Antibody Fv design against a halobacterial sugar metabolism cluster protein

The target is a sugar metabolism cluster protein from Halobacteria, possibly just one domain of it.

Target sequence: MPARKLFEDDDEFPEGDRWEALAWDVSKSDKFPEGLKYSFQYLGPADEEILRYDNANDAHGVGRHHRHSRGEVEGIEFEGLRSHIQNFLEEVETIHEQEYA

Starting Fv: VH: EVQLLESGGGVVQPGGSLRLSCAASGFTYKYYTMNWVRQAPGRGLEWVSAIRNSDGSTYYADSVKGRFTISRDNSKNTLYLQMNSLRAEDTAVYYCAKFVVKDPDDYSYDEIRYWGQGTLVTVSS VL: DIVMTQSPLSLPVTPGEPASISCRSSQSLRQRLWKLLFDWYLQKPGQSPQLLIYLLSIRASGVPDRFSGSGSGTDFTLKISRVEAEDVGVYYCMQEIHNLRTFGQGTRLEIK

The two are predicted to dock like this:
Amino acid sequence: MPARKLFEDDDEFPEGDRWEALAWDVSKSDKFPEGLKYSFQYLGPADEEILRYDNANDAHGVGRHHRHSRGEVEGIEFEGLRSHIQNFLEEVETIHEQEYA
Amino acid sequence: EVQLLESGGGVVQPGGSLRLSCAASGFTYKYYTMNWVRQAPGRGLEWVSAIRNSDGSTYYADSVKGRFTISRDNSKNTLYLQMNSLRAEDTAVYYCAKFVVKDPDDYSYDEIRYWGQGTLVTVSS
Amino acid sequence: DIVMTQSPLSLPVTPGEPASISCRSSQSLRQRLWKLLFDWYLQKPGQSPQLLIYLLSIRASGVPDRFSGSGSGTDFTLKISRVEAEDVGVYYCMQEIHNLRTFGQGTRLEIK
């Protein structure tokens, strides 16, 4: 099955922080055992990376699915694309309310 | 084939109780947030309740909060809705639903069915 | 709770012509943040609802590519590039915010 973009979306808060979310349906492989590739990113007003969920590579030694939070990386569970997006957006909302609102 | 089969509907007096069940098959049940959605005769859809797969957290529409309780039994692949203090406005067909189409363990797998056929609850004096 | 407003509520269409259904959620920053958790459903006469579009723009399995979904801010659109007789039914939008879900009131699509 050829790679297919599932969605690409983004938005910016009035305070200048913003998020981006991309996902692709890809061929199953050792790199993408679920057949899914994604990248969700939250950036501060100065383009600093605050939060990222992705599964692009395993070079971090923490598993296929991982979360980057201000330079720290940890493995996370994947329980479906909708839940994963929901978890990401809940974190974005929390950080936004605490730091920029 | 994904199947969701509701049961437990019937006629009940105001103030009464009913317990709805939804038997699930054809997918890995524990991975999906499950929902109840209702439709009064001749009316549109109204979301009622959900229970998350991840932590079992429960959520309710304001119209049913405090009267209805959603639960799930992952060992039996069954979703429940306990309905207490029933009112005439609760009369509806009740659907069991999941809103996710893809299996998290195999994203190439597409599921066909997301809603049951519904079970009718009639609350009348 | 959010309010989802669909328009039109009744949509008569000549077969082969395009159709467009709009859905607007109440204005707030929370709705704008959560726009990806947005679905479209079709309830054909005498049937249970069926999913058409999820996560704003992804077609469910078996849904023809003449259906497309999009959205910006609090405004969402379902487009049918060429209506066929099998498309008759009631179309509902639905948005999820903080695990709470709200359906629009429905748009009845009919062949004229």

The site spans a helix running through R82, Q86 and E93, neighboring strands bearing L6, F7 and W19, and nearby loops. Target residues have no prefix, while H: and L: mark the antibody's heavy and light chains, each numbered sequentially. All structures and binding effects here come from calculation, not experiment. Each candidate is compared with the parent sequence, meaning the best design so far.

1. H:K102G replaces a CDR-H3 lysine that has no steady target contact. Predicted affinity rises, and this becomes the parent sequence. The glycine makes no steady contact either, but H:Y107 trades its packing against E34 for packing and a hydrogen bond with D25. Added backbone freedom may let the loop settle better.

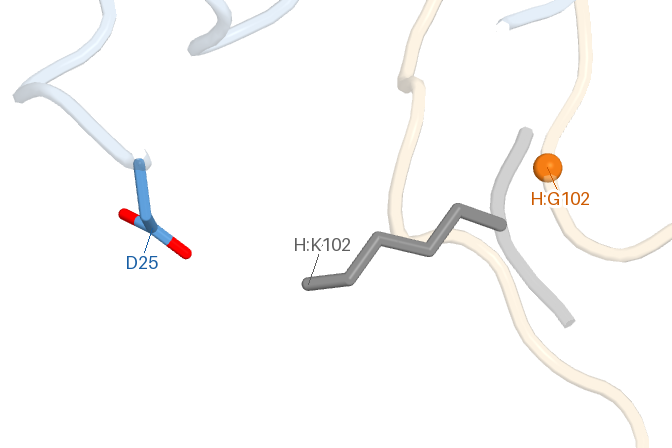
H:K102G near target D25, with the old side chain gray, the new one orange and target residues blue. These views use one predicted model apiece and draw its polar contacts as dashes; the description keeps to bonds found in a majority of the models.

2. H:R52L, L:M94I and L:E96R come together. H:R52 bonds to N87 and E90, L:M94 grazes R82, and L:E96 forms a salt bridge with R82. The calculation strongly disfavors the candidate and finds no reliable pose. Putting a positive charge beside R82 is a plausible cause, though no replacement is isolated.

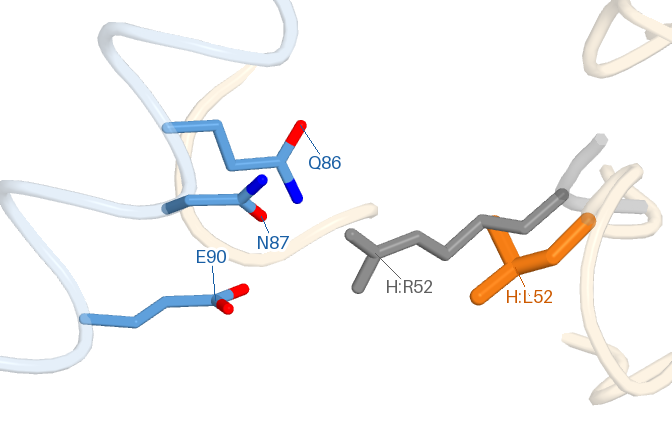
H:R52L overlaid on the parent pose, with Q86, N87 and E90.

3. L:W34A removes a CDR-L1 ring that lies against Q86, L89 and E90. The candidate is predicted to bind more weakly. Alanine has no steady contact, and neighboring L:L33 leaves L89 while picking up F13. A methyl group probably cannot cover the helix surface that tryptophan does.

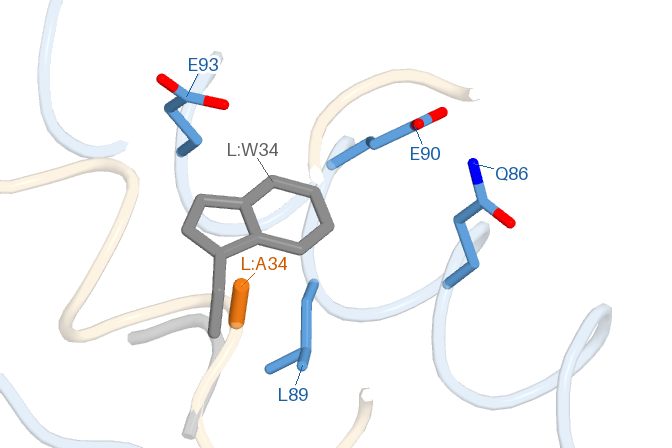
L:W34A with Q86, L89, E90 and E93.

4. H:P104S, H:D110E and L:F38L are combined. The proline rests on E79, and the other two have no steady contact. The calculation favors this set, so all three carry forward in the parent sequence. None of the new side chains holds the target, but the pose shifts: H:Y109 settles against L6 and L36, and H:E111 forms a salt bridge with R82. Meanwhile H:D106 loses K28 and H:Y107 loses L6. The benefit seems indirect and cannot be assigned to one replacement.

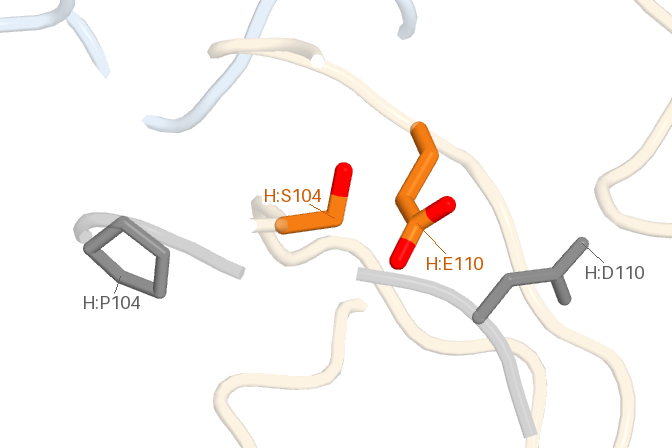
H:P104S and H:D110E, with the old binder overlaid on the new pose and no target residue close enough to draw.

5. H:Y109D, L:D39Q and L:H98L alter a tyrosine lying against L6, L36 and L81, an aspartate paired with R82, and a histidine hydrogen-bonded to E90 and E93. Predicted affinity falls sharply, with no dependable pose. Placing a charge in a leucine patch and removing polar partners elsewhere could each contribute.

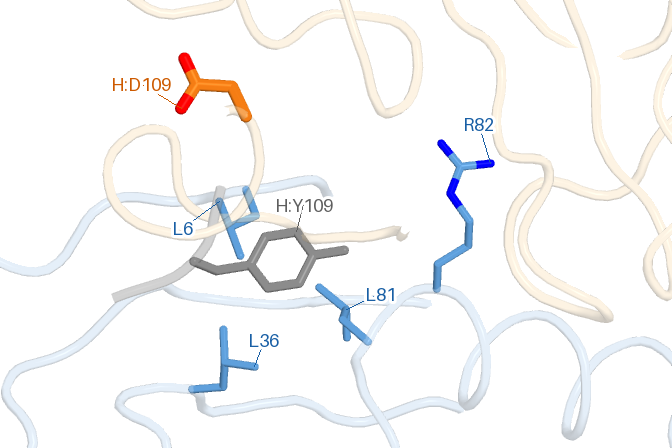
H:Y109D overlaid on the parent pose, with L6, L36, L81 and R82.

6. Among H:Y32F, L:L37D and L:Y54T, the main contact belongs to L:L37, which meets I85 and Q86. H:Y32 has no steady contact, and framework L:Y54 only brushes R82. The candidate is predicted to bind far more weakly, and its placement is uncertain. Burying aspartate against I85 is a likely cost, although the tyrosine replacements may matter too.

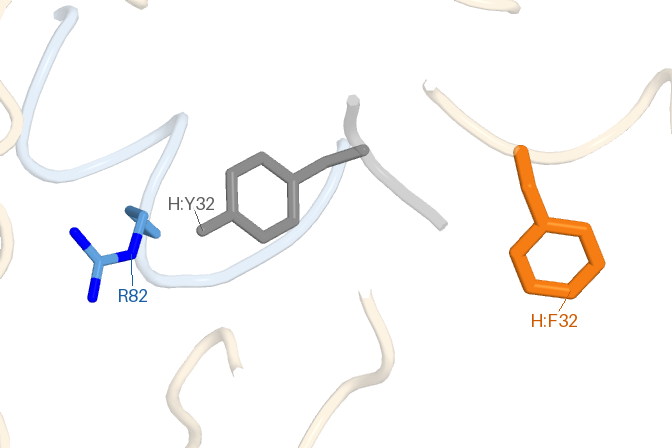
H:Y32F overlaid on the parent pose, with R82.

7. L:N99L changes a CDR-L3 asparagine that just reaches Q86. The calculation disfavors it heavily. Leucine makes no steady contact and the pose moves, taking L:W34 off L89 and E90 and breaking the hydrogen bond from L:K35 to the D10 backbone. New CDR-H3 contacts with G80 and K28 evidently do not compensate. The asparagine's own contact hardly explains this, so it may support loop shape.

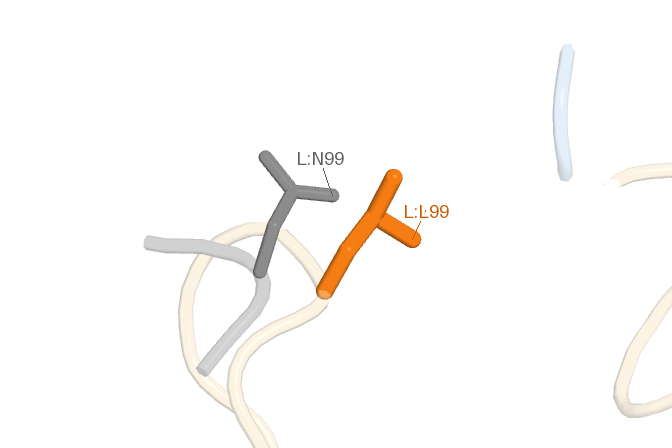
L:N99L, with the old binder overlaid on the new pose and no target residue within drawing range.

8. H:V100P, H:S108T and H:I112D all sit in CDR-H3. Only H:S108 has steady contacts, hydrogen bonding with D25 and the V26 backbone and nestling against G35. Predicted affinity falls steeply, and no convincing pose emerges. Threonine may crowd that spot, or the proline and aspartate may distort the loop.

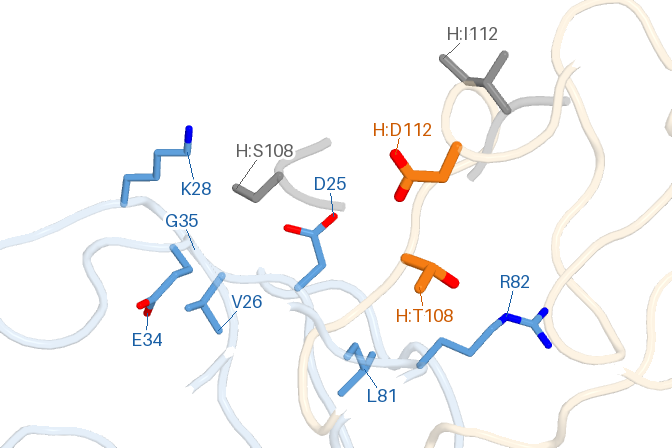
H:S108T and H:I112D overlaid on the parent pose, with target residues including D25, V26, G35 and R82.

9. H:R113Q neutralizes an arginine sitting near the like charge of R82. The candidate is predicted to bind more weakly. Glutamine has no steady contact, and L:K35 loses W19, while heavy-chain contacts appear with E79, K28 and F78. These changes give no clear explanation, but they show that relieving an apparent repulsion need not help.

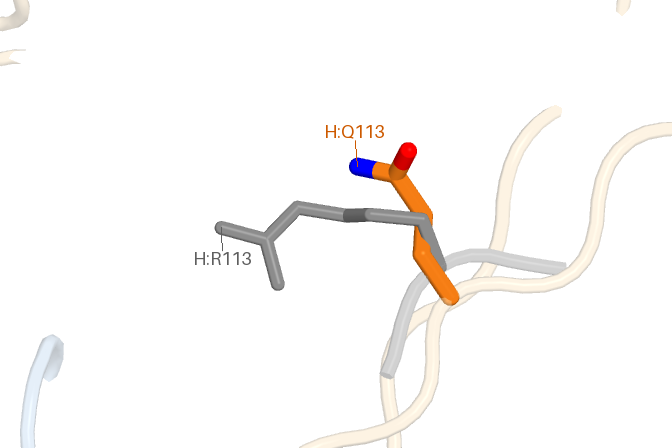
H:R113Q, with the old binder overlaid on the new pose and no target residue near enough to show.

10. H:R113K, L:L36V and L:Y54F are chemically conservative. H:R113 and L:Y54 lie near R82, and L:L36 rests against F7, D9 and W19. Predicted affinity falls a long way, leaving no trustworthy pose. Valine may be too short for that aromatic patch, though the other replacements could share the blame.

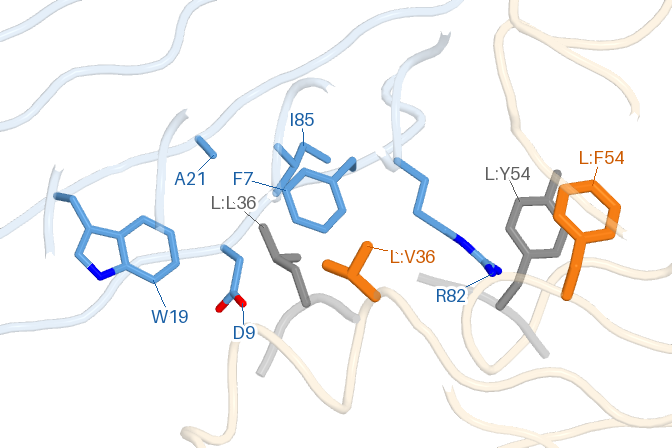
L:L36V and L:Y54F with F7, D9, W19, A21, R82 and I85.

11. H:Y109F accompanies L:L55V and L:S57L in CDR-L2. H:Y109 covers the leucine patch and bonds to R4 through its backbone, L:L55 contacts R82 and I85, and L:S57 skims L6. This combination is strongly disfavored by the calculation. In a shifted pose, phenylalanine keeps L6 and L81 but loses L36 and R4, valine swaps I85 for F7, and the new leucine finds no steady partner. The H:E111 salt bridge to R82 also goes. Shape appears to matter here as well as hydrophobicity.

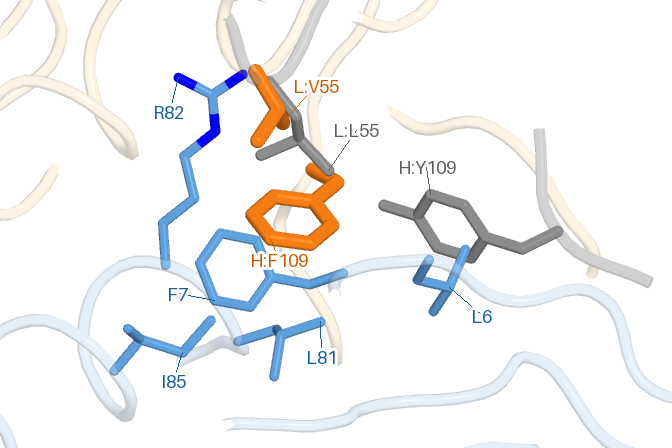
H:Y109F and L:L55V, with the old binder overlaid on the new pose beside L6, F7, L81, R82 and I85.

12. H:R52L comes with L:D39E and L:Y54D. H:R52 has no steady contact in this parent, L:D39 pairs with R82, and L:Y54 lightly touches it. The candidate is predicted to bind much more weakly. The leucine stays out of contact and both new acids form salt bridges with R82, but H:E111 loses its own, H:Y109 leaves L36, and L:L36 leaves D9. The acids may be competing for one arginine at the expense of nearby packing.

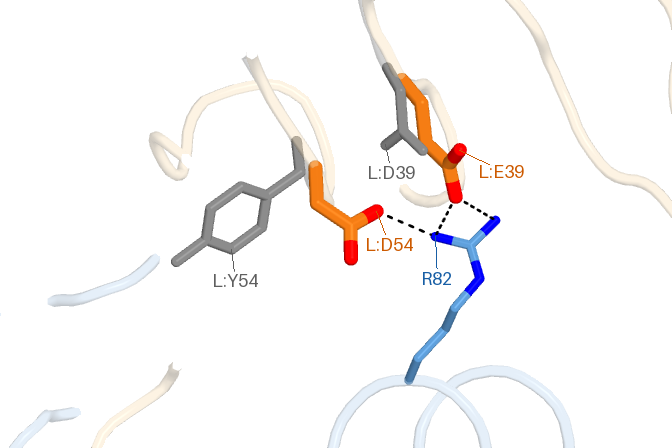
L:D39E and L:Y54D with R82.

13. H:Y109L, L:D39W and L:H98R change the residues facing the leucine patch, R82 and the E90/E93 pair, respectively. Predicted affinity falls greatly, and the model cannot place the Fv with confidence. Arginine suits the glutamates in charge, but a bulky tryptophan in place of an R82 partner, or the lost tyrosine ring, may outweigh that.

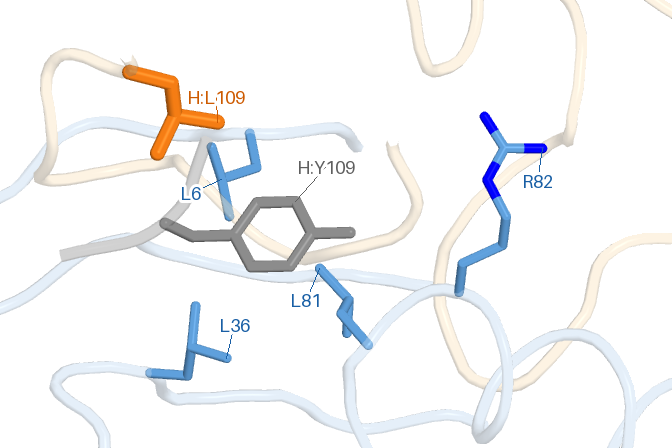
H:Y109L overlaid on the parent pose, with L6, L36, L81 and R82.

14. L:E96L alone replaces the CDR-L3 glutamate paired with R82. The calculation disfavors it by a wide margin and yields no reliable pose. Leucine cannot balance the arginine's charge, so the salt bridge is probably important. That also fits candidate 2, which has arginine here.

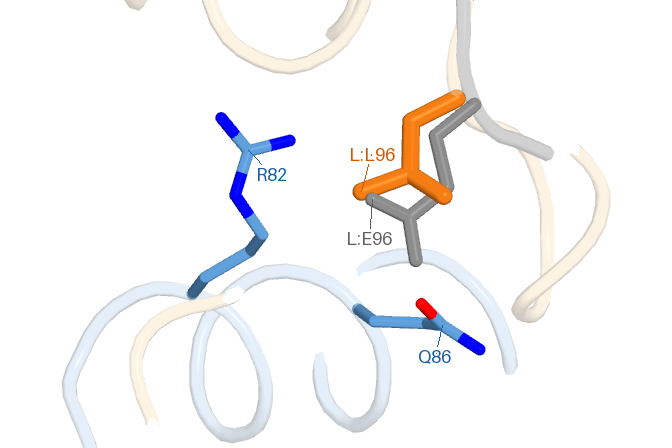
L:E96L overlaid on the parent pose, with R82 and Q86.

15. H:S108F, L:L33F and L:I58R enlarge three contacting residues. The serine sits by D25, V26 and G35, the leucine by W19 and E93, and the isoleucine by L6. Much weaker binding is predicted, with no credible pose. Crowding by either ring, or a charge against L6, could be responsible.

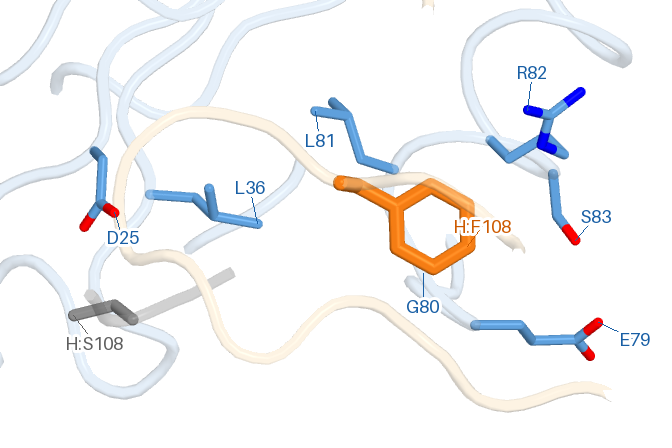
H:S108F overlaid on the parent pose, with target residues including D25, L36, L81 and R82.

The best design overall is candidate 4, carrying H:K102G, H:P104S, H:D110E and L:F38L. It has a confidently modelled interface and is predicted to bind far more tightly than the starting Fv.

Final Fv: VH: EVQLLESGGGVVQPGGSLRLSCAASGFTYKYYTMNWVRQAPGRGLEWVSAIRNSDGSTYYADSVKGRFTISRDNSKNTLYLQMNSLRAEDTAVYYCAKFVVGDSDDYSYEEIRYWGQGTLVTVSS VL: DIVMTQSPLSLPVTPGEPASISCRSSQSLRQRLWKLLLDWYLQKPGQSPQLLIYLLSIRASGVPDRFSGSGSGTDFTLKISRVEAEDVGVYYCMQEIHNLRTFGQGTRLEIK

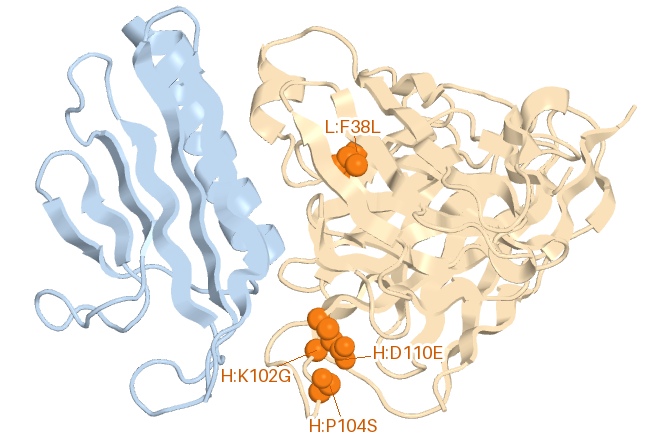
The final complex, with the target pale blue, the binder pale orange and side chains that differ from the start as orange spheres.

For this target, the predictions favor acidic partners for R82, as L:E96, L:D39 and H:E111 provide, and a large aromatic at L:W34 against Q86, L89 and E90. Single replacements support L:E96, L:W34, L:N99 and H:R113, although the last two have no obvious contact role.

The remaining preferences rest on modelled contacts and combined replacements. The predictions favor tyrosine at H:Y109 over L6, L36 and L81, a small polar residue at H:S108, and aliphatic side chains at L:L33, L:L36, L:L37, L:L55 and L:I58. At the acidic edge, L:K35 pairs with D9, L:R32 with D11 and L:R30 with E93, while L:H98 hydrogen bonds to E90 and E93. The calculation argues against removing acids from R82 or crowding in more, putting charges on hydrophobic patches, and resizing well-fitted side chains. The predicted gains come from changing residues with little or no target contact, mostly in CDR-H3, while keeping these anchors.